# Reading a minibinder interface with ribonuclease H

The target is ribonuclease H from Chloroflexota, or possibly one domain of it, an enzyme that cleaves RNA in RNA–DNA hybrids. The site combines an exposed strand edge with neighboring helices and loops.

Target sequence: MPRAATPDYVIIFDGGSRGNPGPGYGSYIIRTRDGREDRRRLNFDETMTSNEAEYRTLIAALEDLIGRIQRTGKDPSAFTLEIRGDSQLVLAQLQGTFRVRAPHLRPLQQAAHERLSRFRRVRLVWQPREASASELGH

Starting minibinder, 65 residues: EKDVTAKFYEVEEDGKYFLIVEVNYEKFQLKFIVPLKDGSEEAFKKEKAKYEEFLESIDPKYQEL

The binder's third strand lies alongside target residues R121 to W126, and its helix faces the target helix bearing Q88 and A92. All structures and effects on binding are computed, not measured, and each verdict reflects how a predicted interface is rated. Every replacement is made in the binder and compared with the working design, the best variant so far.

## Trial 1: F32I

What happens when isoleucine replaces F32 in the third strand?

Result: F32I ranks worse and is set aside. Phenylalanine rests against target Q88 and W126, whereas isoleucine touches W126 and P128. The binder shifts, and its F28 loses contact with target L124. The ring probably spans this surface better than a short, branched side chain.

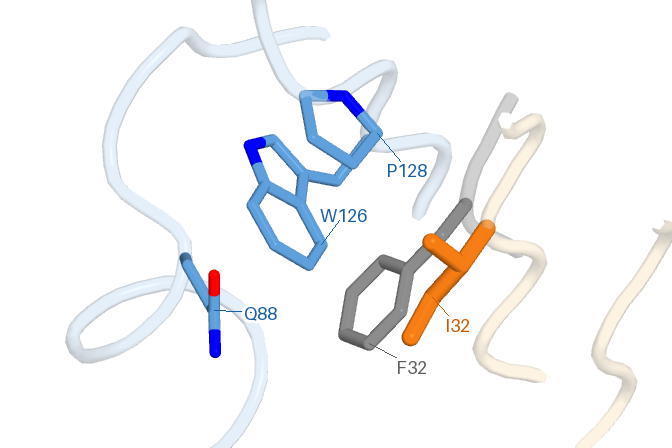
F32I with target Q88, W126 and P128, showing the old side chain in gray, the new one in orange and target residues in blue. Here and below, any dashes link polar atoms that lie close in one sampled model; some don't hold up in repeat predictions, and the text doesn't count them.

## Trial 2: K27T

How does threonine fare in place of K27, in the loop before the third strand?

Result: Predicted affinity decreases sharply with K27T, so lysine stays. Its side chain hydrogen-bonds to the backbone of target S117 and F119, while its own backbone pairs with target V122. The threonine variant cannot be placed reliably, so its contacts are unknown.

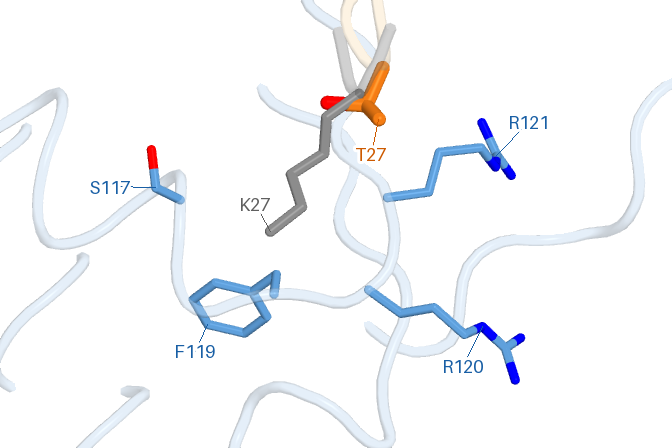
K27T beside target S117, F119, R120 and R121.

## Trial 3: K27V

What does valine do at the same position?

Result: K27V is far inferior by the score and is dropped. Again, no trustworthy arrangement replaces lysine's hydrogen-bonded one. Valine and threonine differ in polarity but both branch at the beta carbon, next to the backbone, which may suit this loop poorly.

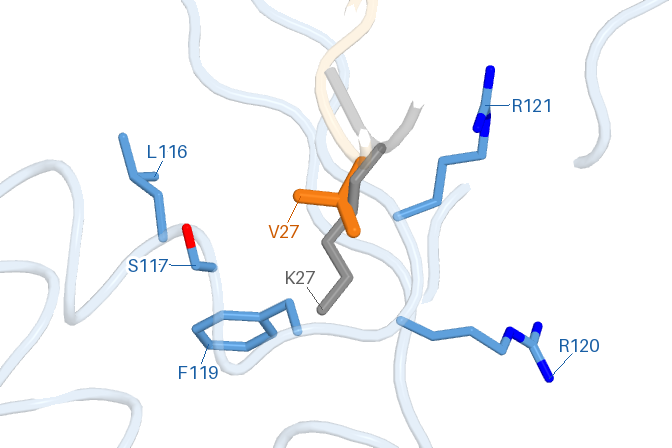
K27V beside target L116, S117, F119, R120 and R121.

## Trial 4: Q29L

What follows if the third strand's Q29 becomes leucine?

Result: Q29L is predicted to destabilize the complex greatly, and glutamine remains. Q29 pairs through its backbone with target V122 and L124, and both touches and hydrogen-bonds to target R123. Leucine has no polar group to offer the arginine. That may matter, but the variant's placement is too uncertain to tell.

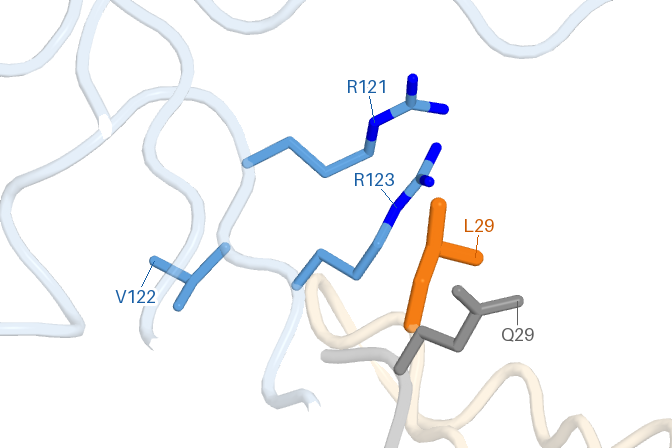
Q29L opposite target R121, V122 and R123.

## Trial 5: F28V

How does the complex respond to valine at F28, where the third strand begins?

Result: F28V ranks far worse and is not kept. The ring nestles among target Q95, H113, L116, V122 and L124, where helices meet the strand. With valine, no dependable binding mode emerges; it is plausibly too short to fill this recess.

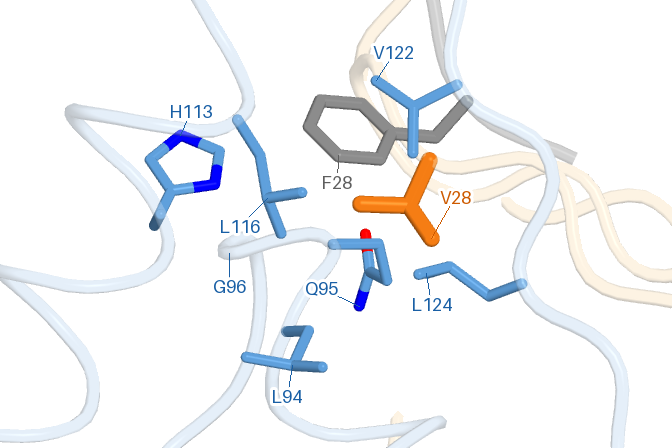
F28V, laid onto the earlier design's pose, among target Q95, H113, L116, V122 and L124.

## Trial 6: D59Q

Does it matter if D59, in the loop after the binder's helix, becomes glutamine?

Result: D59Q is predicted to be neutral, leaving the working design unchanged. Both residues only graze target F98, and removing the negative charge appears to do little by itself.

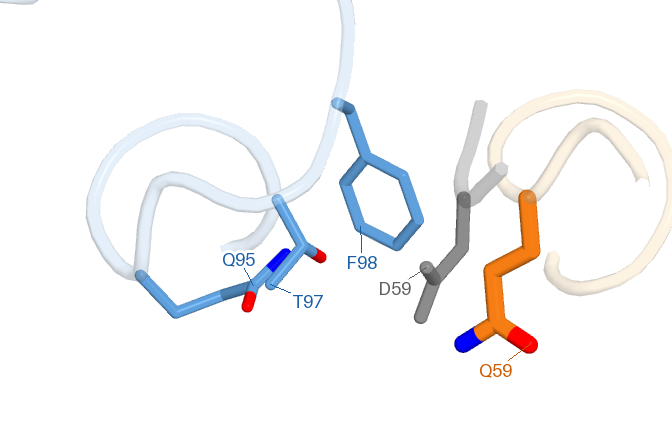
D59Q near target Q95, T97 and F98.

## Trial 7: K27H

What about histidine in place of the loop residue K27?

Result: K27H ranks about the same, and lysine is retained. Histidine preserves the backbone pairing with target V122 but lacks the hydrogen bonds to target S117 and F119. Those bonds therefore seem dispensable, which makes beta branching a likelier explanation for the threonine and valine results.

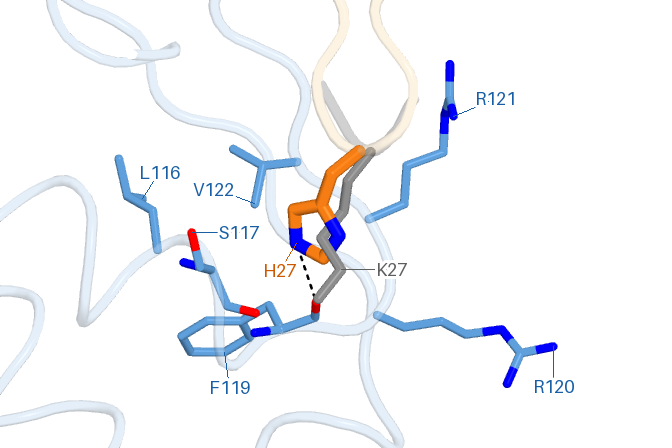
K27H with target S117, F119, R120 and V122.

## Trial 8: D59G

What happens when glycine removes the side chain of loop residue D59?

Result: Predicted affinity increases greatly, and the D59G variant becomes the working design. Aspartate brushes target F98; glycine merely brushes target R99. Elsewhere, the backbone of binder V23 gains a hydrogen bond to target Q95 and binder K27 settles against target S117, while binder F28 loses target L124. Since uncharged glutamine is neutral here, glycine's backbone freedom may be what lets the binder seat differently.

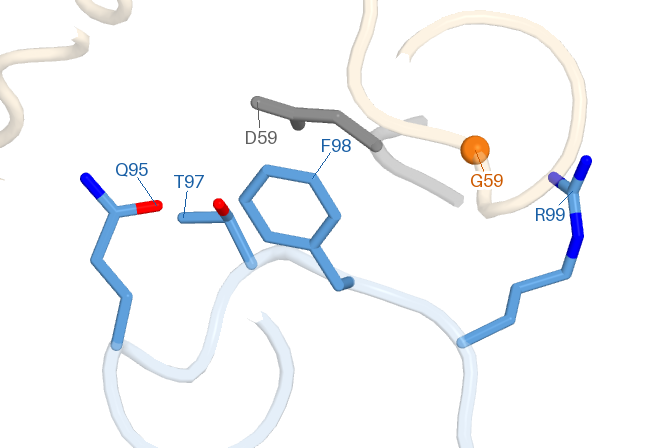
D59G near target Q95, T97, F98 and R99.

## Trial 9: K31I

With D59G in place, how does isoleucine compare with K31 in the third strand?

Result: K31I is level by the score and is not adopted. Both residues pair with the backbone of target L124 and W126, and isoleucine adds packing against target V125. Binder F28 regains target L124 and binder Q29 hydrogen-bonds to target R123, but binder V23 and Y25 lose their links to target Q95 and T97, respectively. These changes may cancel.

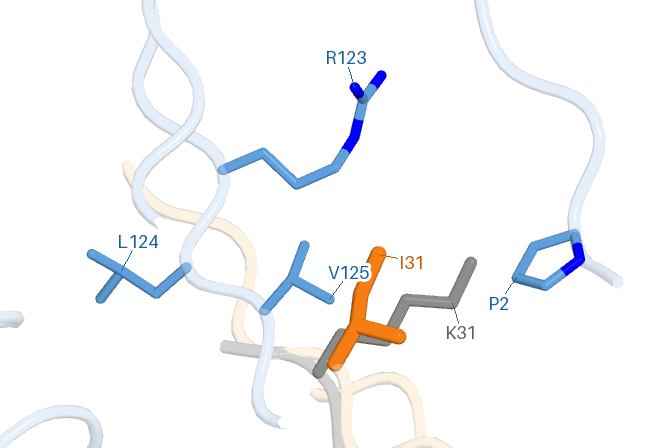
K31I with target P2, R123, L124 and V125.

## Trial 10: F32V

What is the effect of valine at the third strand's F32?

Result: F32V is predicted to be strongly deleterious, so phenylalanine stays. Like isoleucine, valine keeps target W126 but loses Q88. Binder K31 now sits near the like-charged target R123, although binder F28 gains a backbone hydrogen bond to target Q95. Both replacements at position 32 suggest that the ring's reach matters.

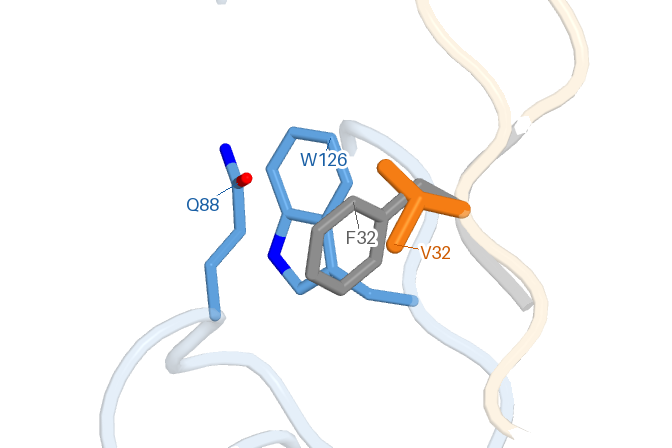
F32V beside target Q88 and W126.

## Trial 11: E10R

What does reversing the charge at E10, in the first strand, do?

Result: E10R ranks better, making E10R/D59G the working design. Neither glutamate nor arginine holds a lasting contact with the target. Binder F28 gains a backbone hydrogen bond to target Q95, while binder F54 loses contact with target Q88. The contacts do not readily explain the gain, which may be indirect.

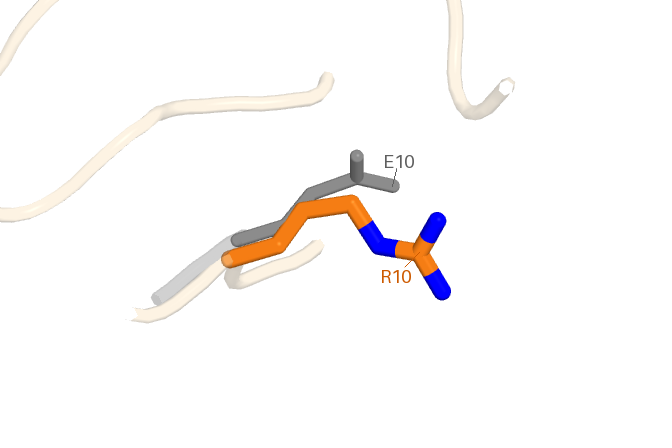
E10R, with no target residue close enough to be drawn.

## Trial 12: K31I

How does K31I fare now that the binder carries E10R/D59G?

Result: Predicted affinity is essentially unchanged by K31I, and lysine stays. Isoleucine removes a positive charge near target R123, leans on target V125 and preserves the strand pairing. Binder I20 also meets target P2, and binder Q29 hydrogen-bonds to R123. The nearby like charges apparently cost little.

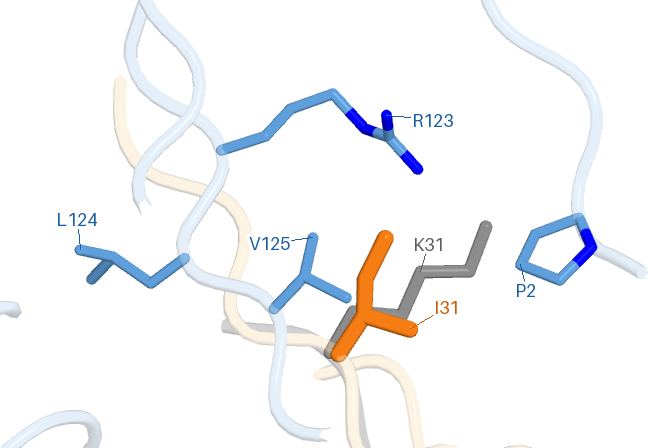
K31I alongside target P2, R123, L124 and V125.

## Trial 13: Y9W

What if the first strand's Y9 grows into tryptophan?

Result: Y9W leaves the ranking about where it is and is not carried forward. Neither ring engages the target consistently. New contacts appear between binder E13 and target L136, and between binder F18 and target A131, but these peripheral additions seem to contribute little.

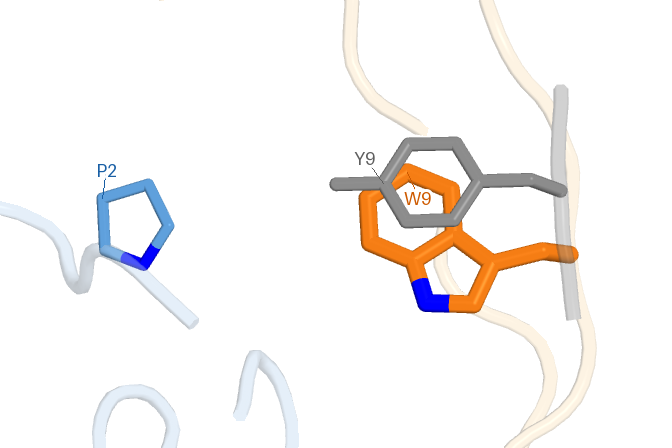
Y9W near target P2.

## Trial 14: F28M

How does methionine compare with F28 in the third strand?

Result: F28M is predicted to be neutral, and the working design keeps phenylalanine. Methionine retains the backbone hydrogen bond to target Q95 and the packing against target Q95, H113, L116 and S117, though not V122. Binder K27 loses contact with target R120, and binder S57 loses its backbone hydrogen bond to target R101. Unlike valine, a long, flexible hydrophobic chain seems able to fill the recess adequately.

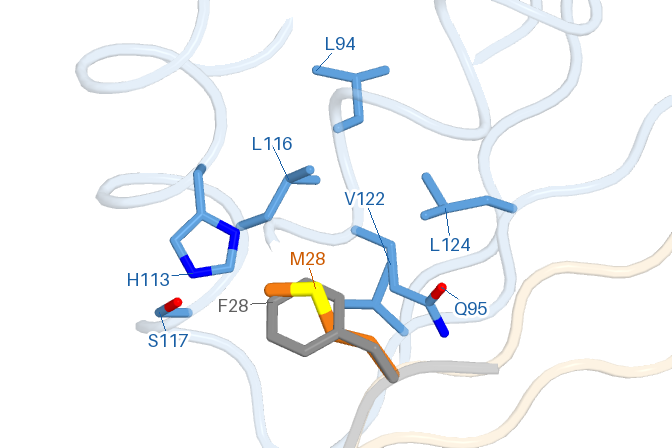
F28M among target Q95, H113, L116, S117 and V122.

## Trial 15: P60I

What comes of replacing P60, in the loop after the helix, with isoleucine?

Result: P60I is predicted to stabilize the complex and joins the working design. Proline lies against target T97 and F98, isoleucine against F98 alone. Binder F54 regains target Q88 and gives up A92, while binder L30 and L55 lose target F98. Added packing is thus a poor explanation; releasing proline's backbone constraint while keeping a hydrophobic neighbor for F98 is a possible one.

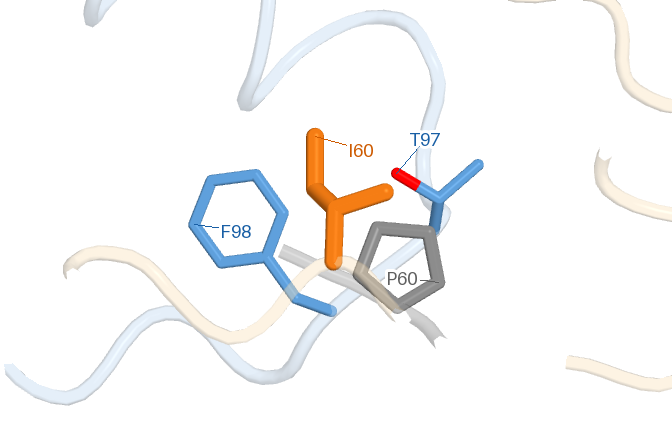
P60I beside target T97 and F98.

## Trial 16: N24H

In E10R/D59G/P60I, what does histidine do at the second strand's N24?

Result: N24H is neither superior nor inferior by the score, so asparagine remains. Either residue makes only glancing contact with target Q95. A new hydrogen bond from binder K2 to the backbone of target G96 brings no evident advantage.

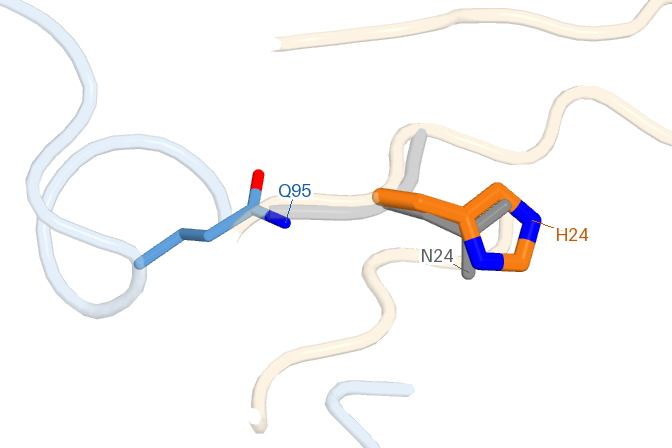
N24H near target Q95.

## Trial 17: K31V

How does valine serve in place of the third strand's K31?

Result: K31V ranks alongside the working design and is not adopted. Backbone pairing with target L124 and W126 persists, and valine adds contact with target V125. Binder E13 now touches target M1 and hydrogen-bonds to its backbone, while binder I20 meets target P2. These contacts at the target's chain end appear to count for little.

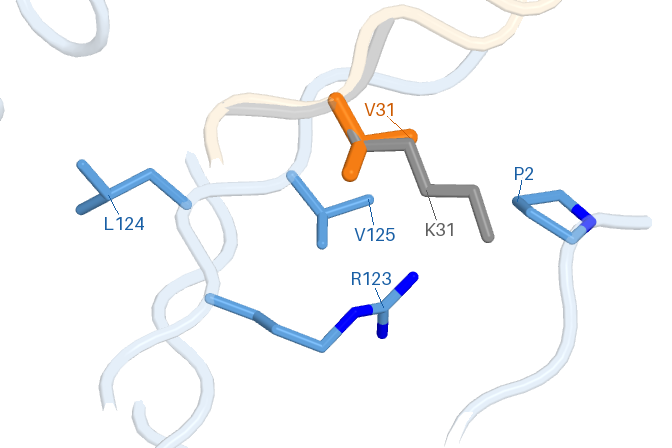
K31V with target P2, R123, L124 and V125.

## Trial 18: K31I

What does K31I do with P60I also present?

Result: K31I is again predicted to be neutral, and lysine is kept. Isoleucine maintains the strand pairing and rests on target V125. Binder K2 gains a hydrogen bond to the backbone of target G96, and binder I58 reaches target L89. Across these backgrounds, position 31 seems to contribute mainly through its backbone.

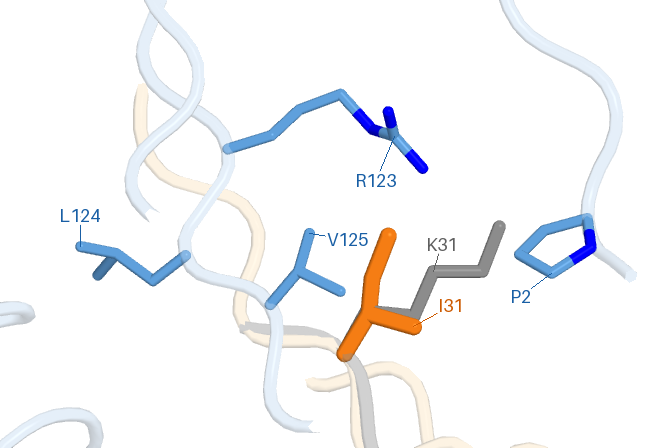
K31I facing target P2, R123, L124 and V125.

## What this target wants from a binder

The best design overall is E10R/D59G/P60I. It ranks far better than the start, and its interface is predicted with confidence.

Final sequence: EKDVTAKFYRVEEDGKYFLIVEVNYEKFQLKFIVPLKDGSEEAFKKEKAKYEEFLESIGIKYQEL

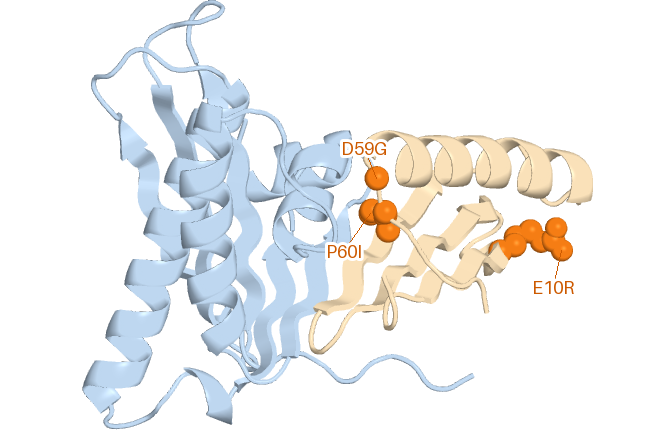
The whole final complex, with the target in pale blue, the binder in pale orange and side chains that differ from the start as orange spheres.

The predictions favor a binder that extends the target's sheet, with the backbone of binder positions 27, 29, 31 and 33 pairing with target V122, L124 and W126. Binder position 28 calls for a large hydrophobic side chain, phenylalanine or methionine, near target H113 and L116. Position 32 does best with phenylalanine against target Q88 and W126. Lysine or histidine suits position 27, glutamine is preferred to leucine at 29, and 31 accepts lysine, isoleucine or valine.

Beside the sheet, binder Y51 and F54 meet target Q88, while binder I58 and I60 cover target F98. Here the predictions favor glycine at binder position 59 and isoleucine at 60. They also prefer arginine at 10, for unclear reasons.

They disfavor short, beta-branched residues at binder positions 27, 28 and 32, and give little reward for extra contacts at the rim of the site.